Mutating a minibinder against PuuR

The target is the HTH-type transcriptional regulator PuuR from Bacillota.

Target sequence: MDFQIGSRLRELRNNKKLSIAELSKISDVSTGLISQIERDLVVPSVVSLWRLANALDTNINYFFEEQQQEDGVLIRRGDHKIIVTHRNNSFYKLLSPTRAGHLLDMTEVRLKSGCAYEKETLCHSGEECGYVLKGTLTVHLNGNEYVLYEGDSIYFNSSLPHKYINNSEEECISIWAMTPPFF

Starting binder, 65 residues: NVEENFGDVSIEMLIRLGPALVIFFDKAKSKKLKRIIVKMIKKNIKAAREQGYDITPLYEKVLSQ

In silico complex, binder last:
Amino acid sequence: MDFQIGSRLRELRNNKKLSIAELSKISDVSTGLISQIERDLVVPSVVSLWRLANALDTNINYFFEEQQQEDGVLIRRGDHKIIVTHRNNSFYKLLSPTRAGHLLDMTEVRLKSGCAYEKETLCHSGEECGYVLKGTLTVHLNGNEYVLYEGDSIYFNSSLPHKYINNSEEECISIWAMTPPFF
Amino acid sequence: NVEENFGDVSIEMLIRLGPALVIFFDKAKSKKLKRIIVKMIKKNIKAAREQGYDITPLYEKVLSQ
């Protein structure tokens, strides 16, 4: 099976009836780079590809699907994809399946005692909603501090500066939904 | 080949997109796609290093294969 990111990019752009120049303006990716990606002359950075996917109203995972096979609608306990971050400071469990055209990711985040998640600044609009299953989570959001206890939830525009910290003595488990998706 | 301009790509953006590449690598079936993803990973590591960060540990399991 021949896999080509470039043909998929060109196809999506043509379906939206956009010129390379128009896509360049929307995505903030240069016309030269778009042209080379479409011709498979260069492997893009994931950031560039993410910008192009957003400009085309599609999920970045579309460019990596080889056989148009999607995850099922149901993921059983034990089958979730787990990502361990640097030095085991946090664990991500992807709770949502990856499907063509999906608009939302859901993750379970585990933060060990005293751990912080890096402050994030988003270049694009988006929303996040979090819910604490166990423990205590401190959220710094746009200069304010919110302490969330088990059962508490929080919502924010993802473009606002935010940081997650577990300042307690026990592990914190939280559930997050976010759009646009990263997975 | 046109050189990619990262501009003011924040380290937070590189870190947020990192886990996605690991998932895409694990799901990839062809060697061609796996090699493309490894190239993307190497670009992310280089971009972060130019900002003074080492994100190589995010990809340890992928790069050891």

Every structure and outcome here is a computer prediction, and none has been tested by experiment.

Mutant 1. The binder bearing L17V+D26K+N44E+P57V is predicted to fall far short of the reference, our best design so far, which for now is the starting binder. In the binder's first helix, L17 rests against target V46, V47, W50 and F182, while the shorter valine reaches only V46 and F182. Binder E44 gains a hydrogen bond to the backbone of target V46, but the lost hydrophobic cover may matter more.

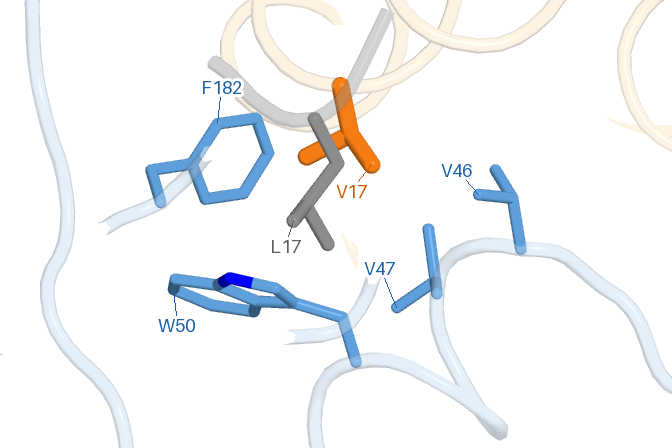
L17V beside target V46, V47, W50 and F182, with the old side chain gray, the new one orange and the target blue. Only one of the repeated predictions is pictured each time, with dashes for its possible hydrogen bonds; the text counts only contacts that most of the models share.

Mutant 2. Relative to the reference, F6Q+A20L+A28H makes the modelled interaction weaker. Binder position 20, also in the first helix, trades target F183 for V46 and F64, and the binder settles differently. Its L17 comes away from target V47 and W50, as in the previous mutant, so that patch may be worth keeping covered.

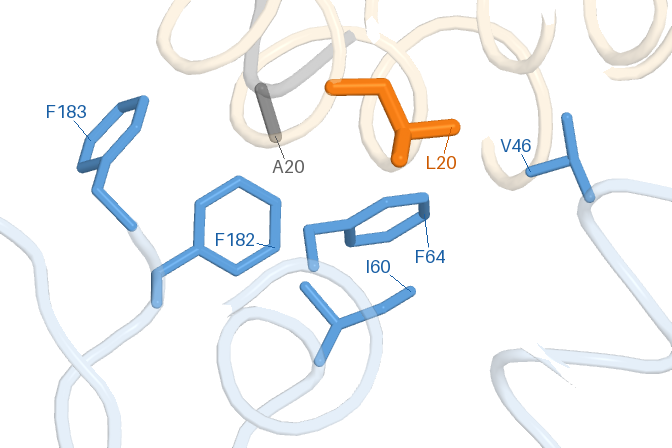
A20L among target V46, I60, F64, F182 and F183.

Mutant 3. For the complex, E12P+L17I+F24G+S30N is predicted to be affinity-neutral, so we keep the reference. Isoleucine at binder position 17 retains all of leucine's partners. Glycine gives up most of F24's contact with target I60, N61, F64 and F183. Perhaps new contacts compensate: binder P12 reaches target T121 and L122, and binder L21 meets target F64.

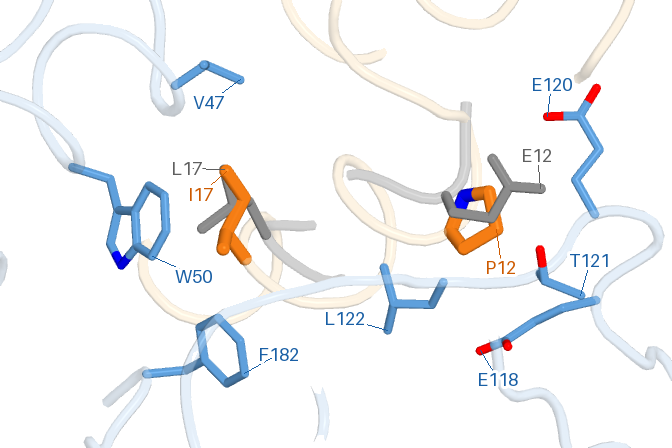
L17I and E12P near target V47, W50, E120, T121, L122 and F182.

Mutant 4. If the binder takes on R16P+L17F+A20R+K43E, its engagement will likely be preserved, and the reference stands. Binder F17 still covers target V46, V47 and W50, suggesting that several large hydrophobic residues suit this spot. Binder P16 lets go of target L122 and F182, and binder E43 loses lysine's hydrogen bond to the backbone of target V43, with no evident net cost.

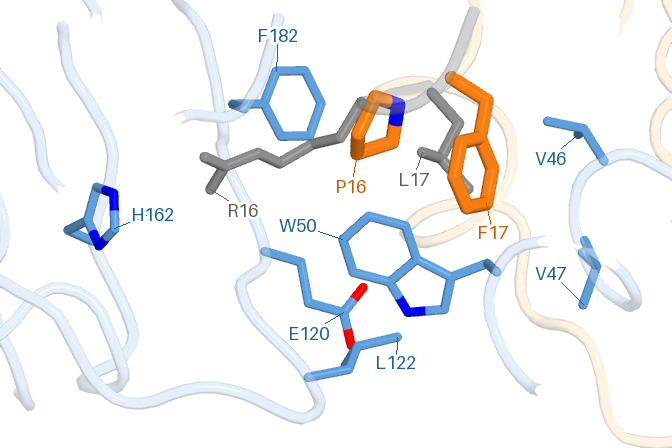
L17F and R16P near target V46, V47, W50, L122 and F182.

Mutant 5. The thing to know about P19K+A20F+F24R is that it greatly strengthens the predicted interaction. The binder repositions, and its F20 takes over target I60, N61 and F64 from the old F24. One helical turn along, binder R24 stays against target F64, hydrogen-bonds to that residue's backbone and to N61, and forms a salt bridge with E65. Binder K19 gives up proline's contacts with target I83 and F183. A ring on the hydrophobic patch and an arginine at its polar rim plausibly work together, though neither is tested alone. This becomes the reference.

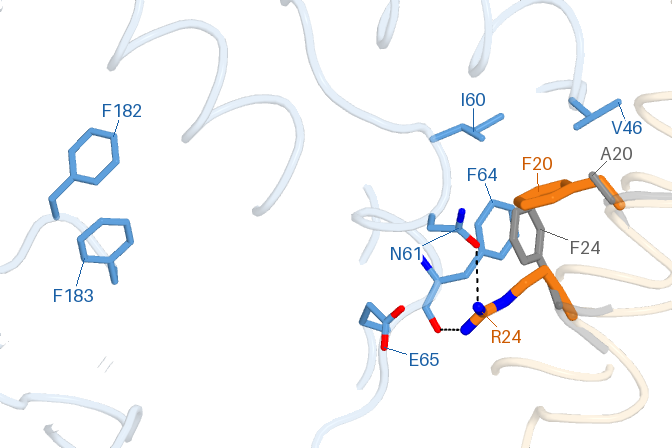
F24R and A20F beside target I60, N61, F64 and E65.

Mutant 6. Introducing N1F+F20Y+K27Y decreases the predicted affinity. Binder Y20 keeps target I60 and F64, hydrogen-bonds to N61 and reaches E120, L122 and F182, while binder Y27 finds target I83, F182 and F183. But binder L21 leaves target F64, and binder R24 loses its salt bridge. The new contacts seem a poor exchange for the old arrangement.

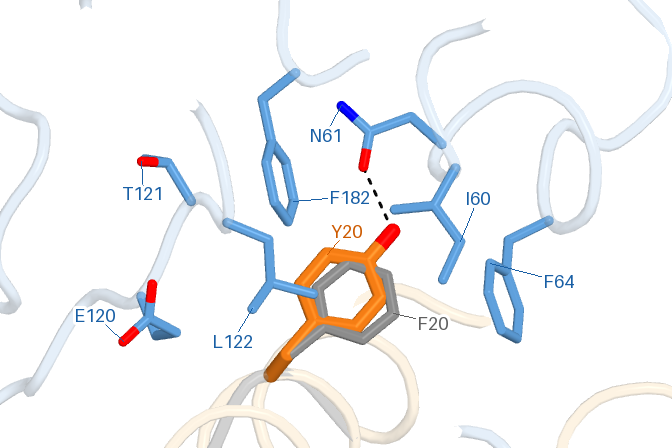
F20Y near target I60, N61, F64, E120, L122 and F182, with the old binder laid onto the new pose.

Mutant 7. The binder bearing F20D+R24S+K32R+K39Q performs far below the reference in the prediction. Binder D20 keeps only target I60, and binder S24 touches target F64 without arginine's polar bonds. Binder R32 also lacks lysine's salt bridge to target D2, and the binder moves. A charge on the hydrophobic patch and a serine too short for its rim are both likely liabilities.

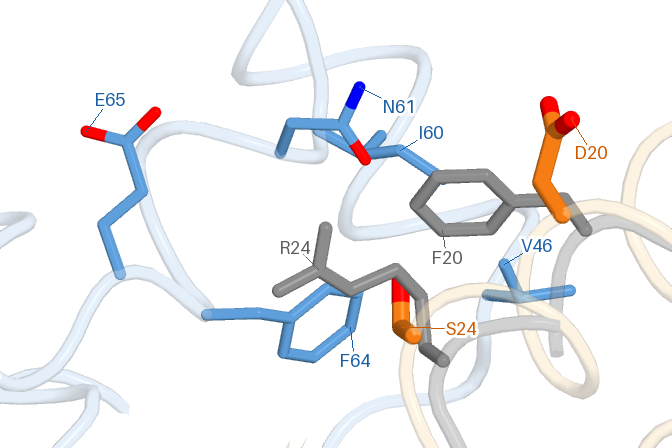
F20D and R24S beside target V46, I60, N61, F64 and E65.

Mutant 8. Relative to the reference, F6L+L14Y+F20H weakens the computed interaction. Binder L6 and Y14 both lie against target V47. Binder H20 hydrogen-bonds to target N61 but loses F64, and binder R24 drops its own bonds to target N61 and E65. As with tyrosine, a polar ring at position 20 may compete with the arginine.

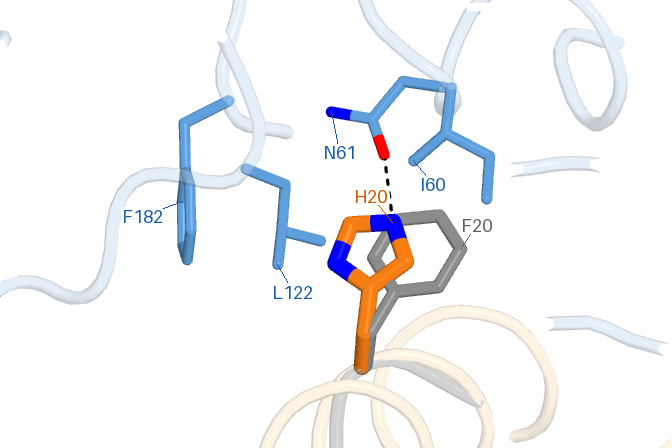
F20H near target I60, N61, L122 and F182, with the old binder laid onto the new pose.

Mutant 9. We find that L21F+R24K+A28K is predicted to be strongly affinity-reducing. The binder cannot be placed reliably, so we have no new contacts to read. Phenylalanine might crowd the spot binder L21 fills against target V46 and F64, and lysine may not reproduce arginine's branched hydrogen bonding.

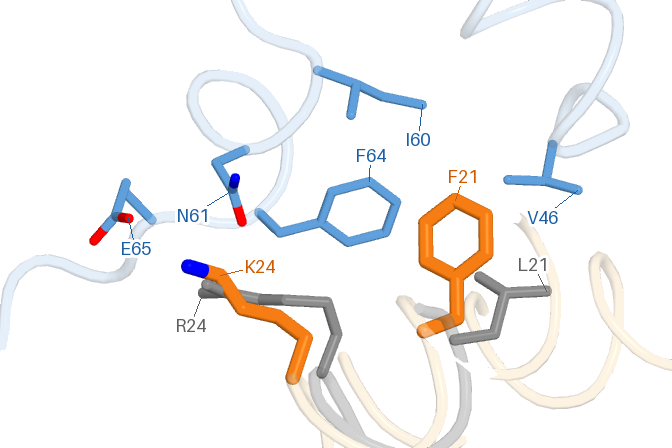
R24K and L21F laid onto the reference pose, beside target V46, N61, F64 and E65.

Mutant 10. If the binder takes on M13V+A28N+K29T, its engagement will likely be severely impaired. Again its position is uncertain. In the reference, binder M13 lies against target W50, and binder K29, in the loop after the first helix, hydrogen-bonds to target E66 and Q68. Valine may be too short for the tryptophan, but we cannot separate that from the loop mutations.

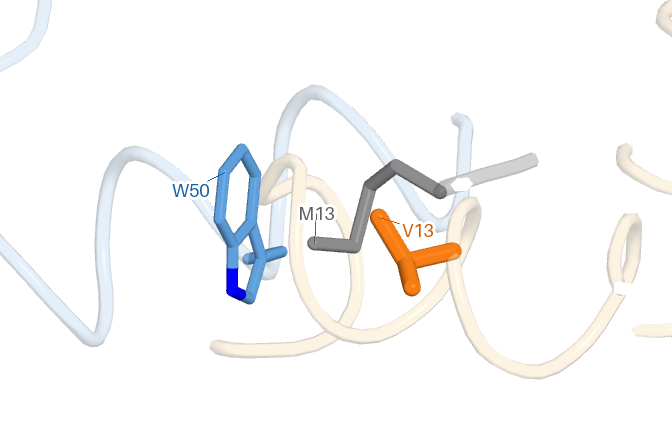
M13V laid onto the reference pose, beside target W50.

Mutant 11. What we should know about N1Q+F6S+L21K+L33V is that it sharply weakens the modelled interaction, leaving no trustworthy placement. Lysine would bring a charge to where binder L21 meets target V46 and F64. Valine shortens the second helix's L33, which touches target F3 and E66, and serine removes the binder's ring from target S45 and V47. Any of these could contribute.

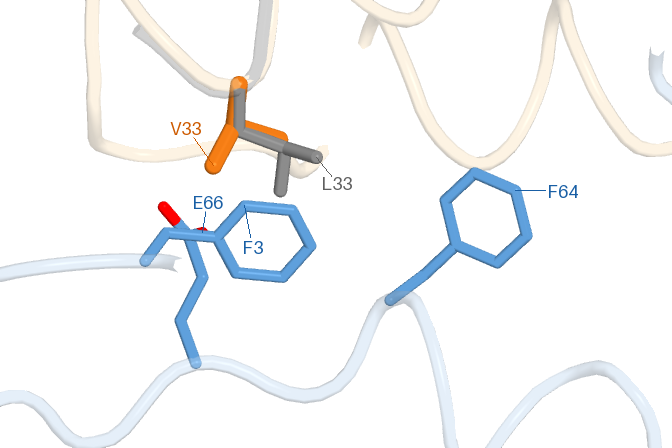
L33V laid onto the reference pose, beside target F3, F64 and E66.

Mutant 12. Introducing E4D+F6D+E12D+I23Y increases the predicted affinity. In the binder's N-terminal loop, D4 keeps glutamate's hydrogen bonds to target S45 and S48. Binder D6 adds a hydrogen bond to target S45 while still touching V47. Short carboxylates are good partners for serine hydroxyls, which may explain the gain, since binder D12 makes no lasting contact and binder Y23 only grazes target N61. We carry this forward as the reference.

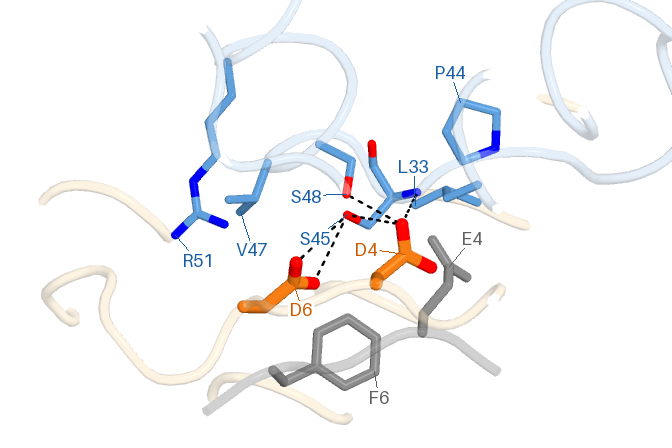
E4D and F6D near target S45, V47, S48 and R51.

Mutant 13. The binder bearing E3S+F20M+L33M is expected to underperform the reference. Binder M20 keeps target I60 and F64 but exchanges N61 for F182, and binder R24 loses its bond to the backbone of target F64. Binder M33 also leaves target F3. Flexible methionines may hold these sites less firmly.

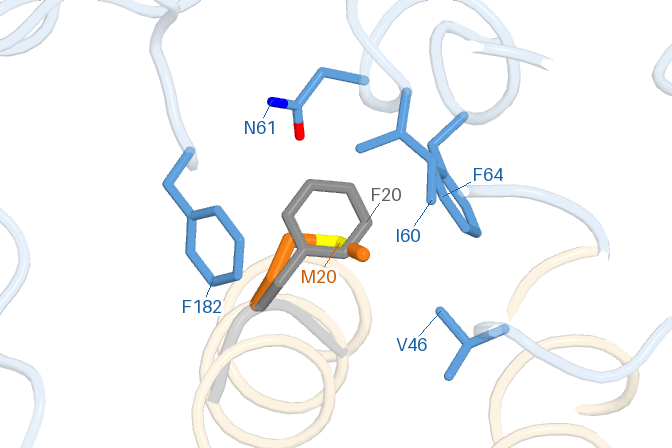
F20M among target I60, N61, F64 and F182, with the old binder laid onto the new pose.

Mutant 14. Relative to the reference, N1Y+Y23L+K29F+K39P makes the predicted interaction weaker. The binder's backbone hydrogen bond from position 29 to target E66 disappears, although mutant 3 tolerated that loss. Binder L21 also leaves target F64. Binder P39 still touches target V43, but proline could strain the second helix. The contacts do not single out a cause.

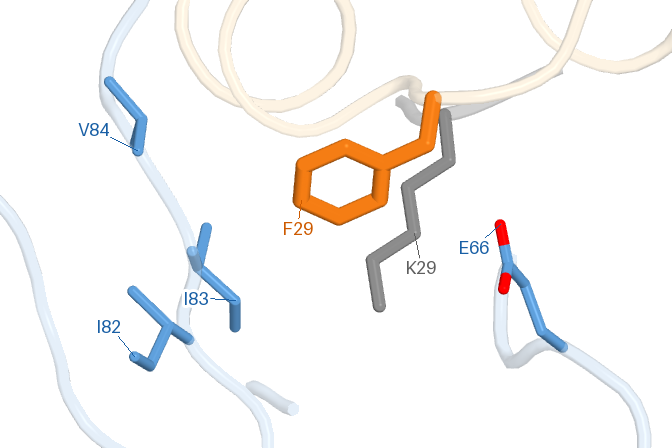
K29F near target E66, I82, I83 and V84, with the old binder laid onto the new pose.

Mutant 15. In the modelled complex, E3P+L21M+R24L+N44L is affinity-reducing. Binder M21 keeps leucine's partners, but binder L24 cannot make arginine's hydrogen bonds to target N61 and the F64 backbone. Binder F20 and I37 both come off target F64, hinting that the arginine helps seat the hydrophobic contacts.

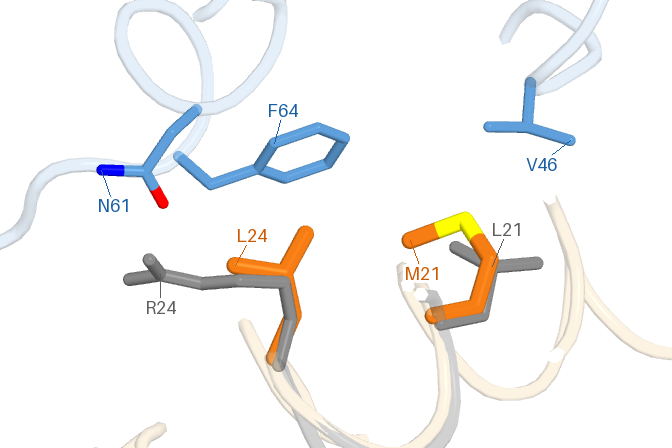
R24L and L21M beside target V46, N61 and F64, with the old binder laid onto the new pose.

Mutant 16. If the binder takes on Y23H+R24Y+A28K, its engagement will likely be badly impaired. Binder Y24 hydrogen-bonds to target N61 and E65, and binder K28 bonds to the backbone of target F64 and forms a salt bridge with E65. Meanwhile, binder K29 and S30 each lose a hydrogen bond to target E66. This exchange hardly explains so large a drop.

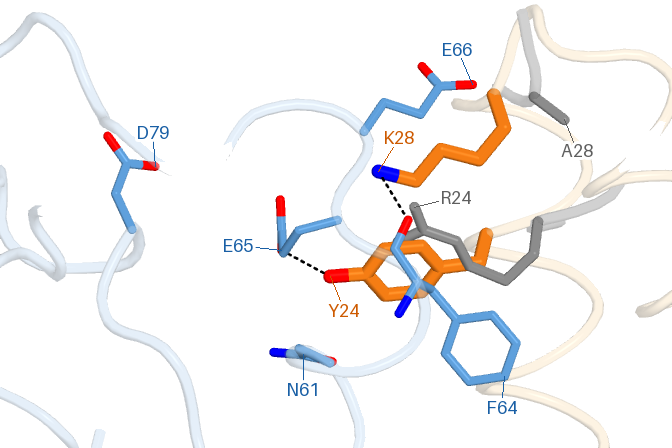
R24Y and A28K beside target N61, F64, E65 and E66.

The best design is therefore mutant 12, carrying E4D+F6D+E12D+P19K+A20F+I23Y+F24R. It is predicted to bind far better than the starting binder, with a confidently modelled interface.

Final sequence: NVEDNDGDVSIDMLIRLGKFLVYRFDKAKSKKLKRIIVKMIKKNIKAAREQGYDITPLYEKVLSQ

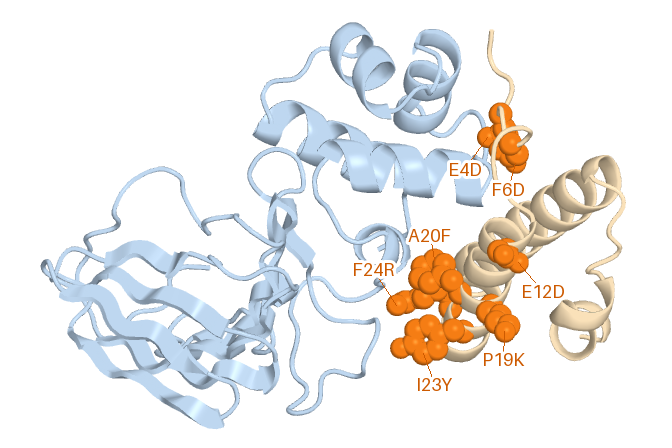
The final complex, with the target pale blue, the binder pale orange and side chains that differ from the start as orange spheres.

So what does PuuR want? Since the mutations came in groups, our assignments are inferences. The predictions favor hydrophobic cover on two patches. Target V46, V47 and W50 take a large nonpolar residue at binder position 17, with M13 alongside. Target F64 gathers binder F20, L21, L33, I37 and M40, and F20 also covers target I60.

Around these patches, the predictions favor well-placed polar partners: binder R24 for target N61 and the F64 backbone, binder D4 and D6 for the target serines, and the binder's K29 and S30 loop for target E66. They argue against shortening positions 13 and 17, putting a charge at 21, or replacing F20 and R24 once they are paired. Reaching toward target L122 and F182 brings no predicted gain when it loosens the binder's hold around target F64.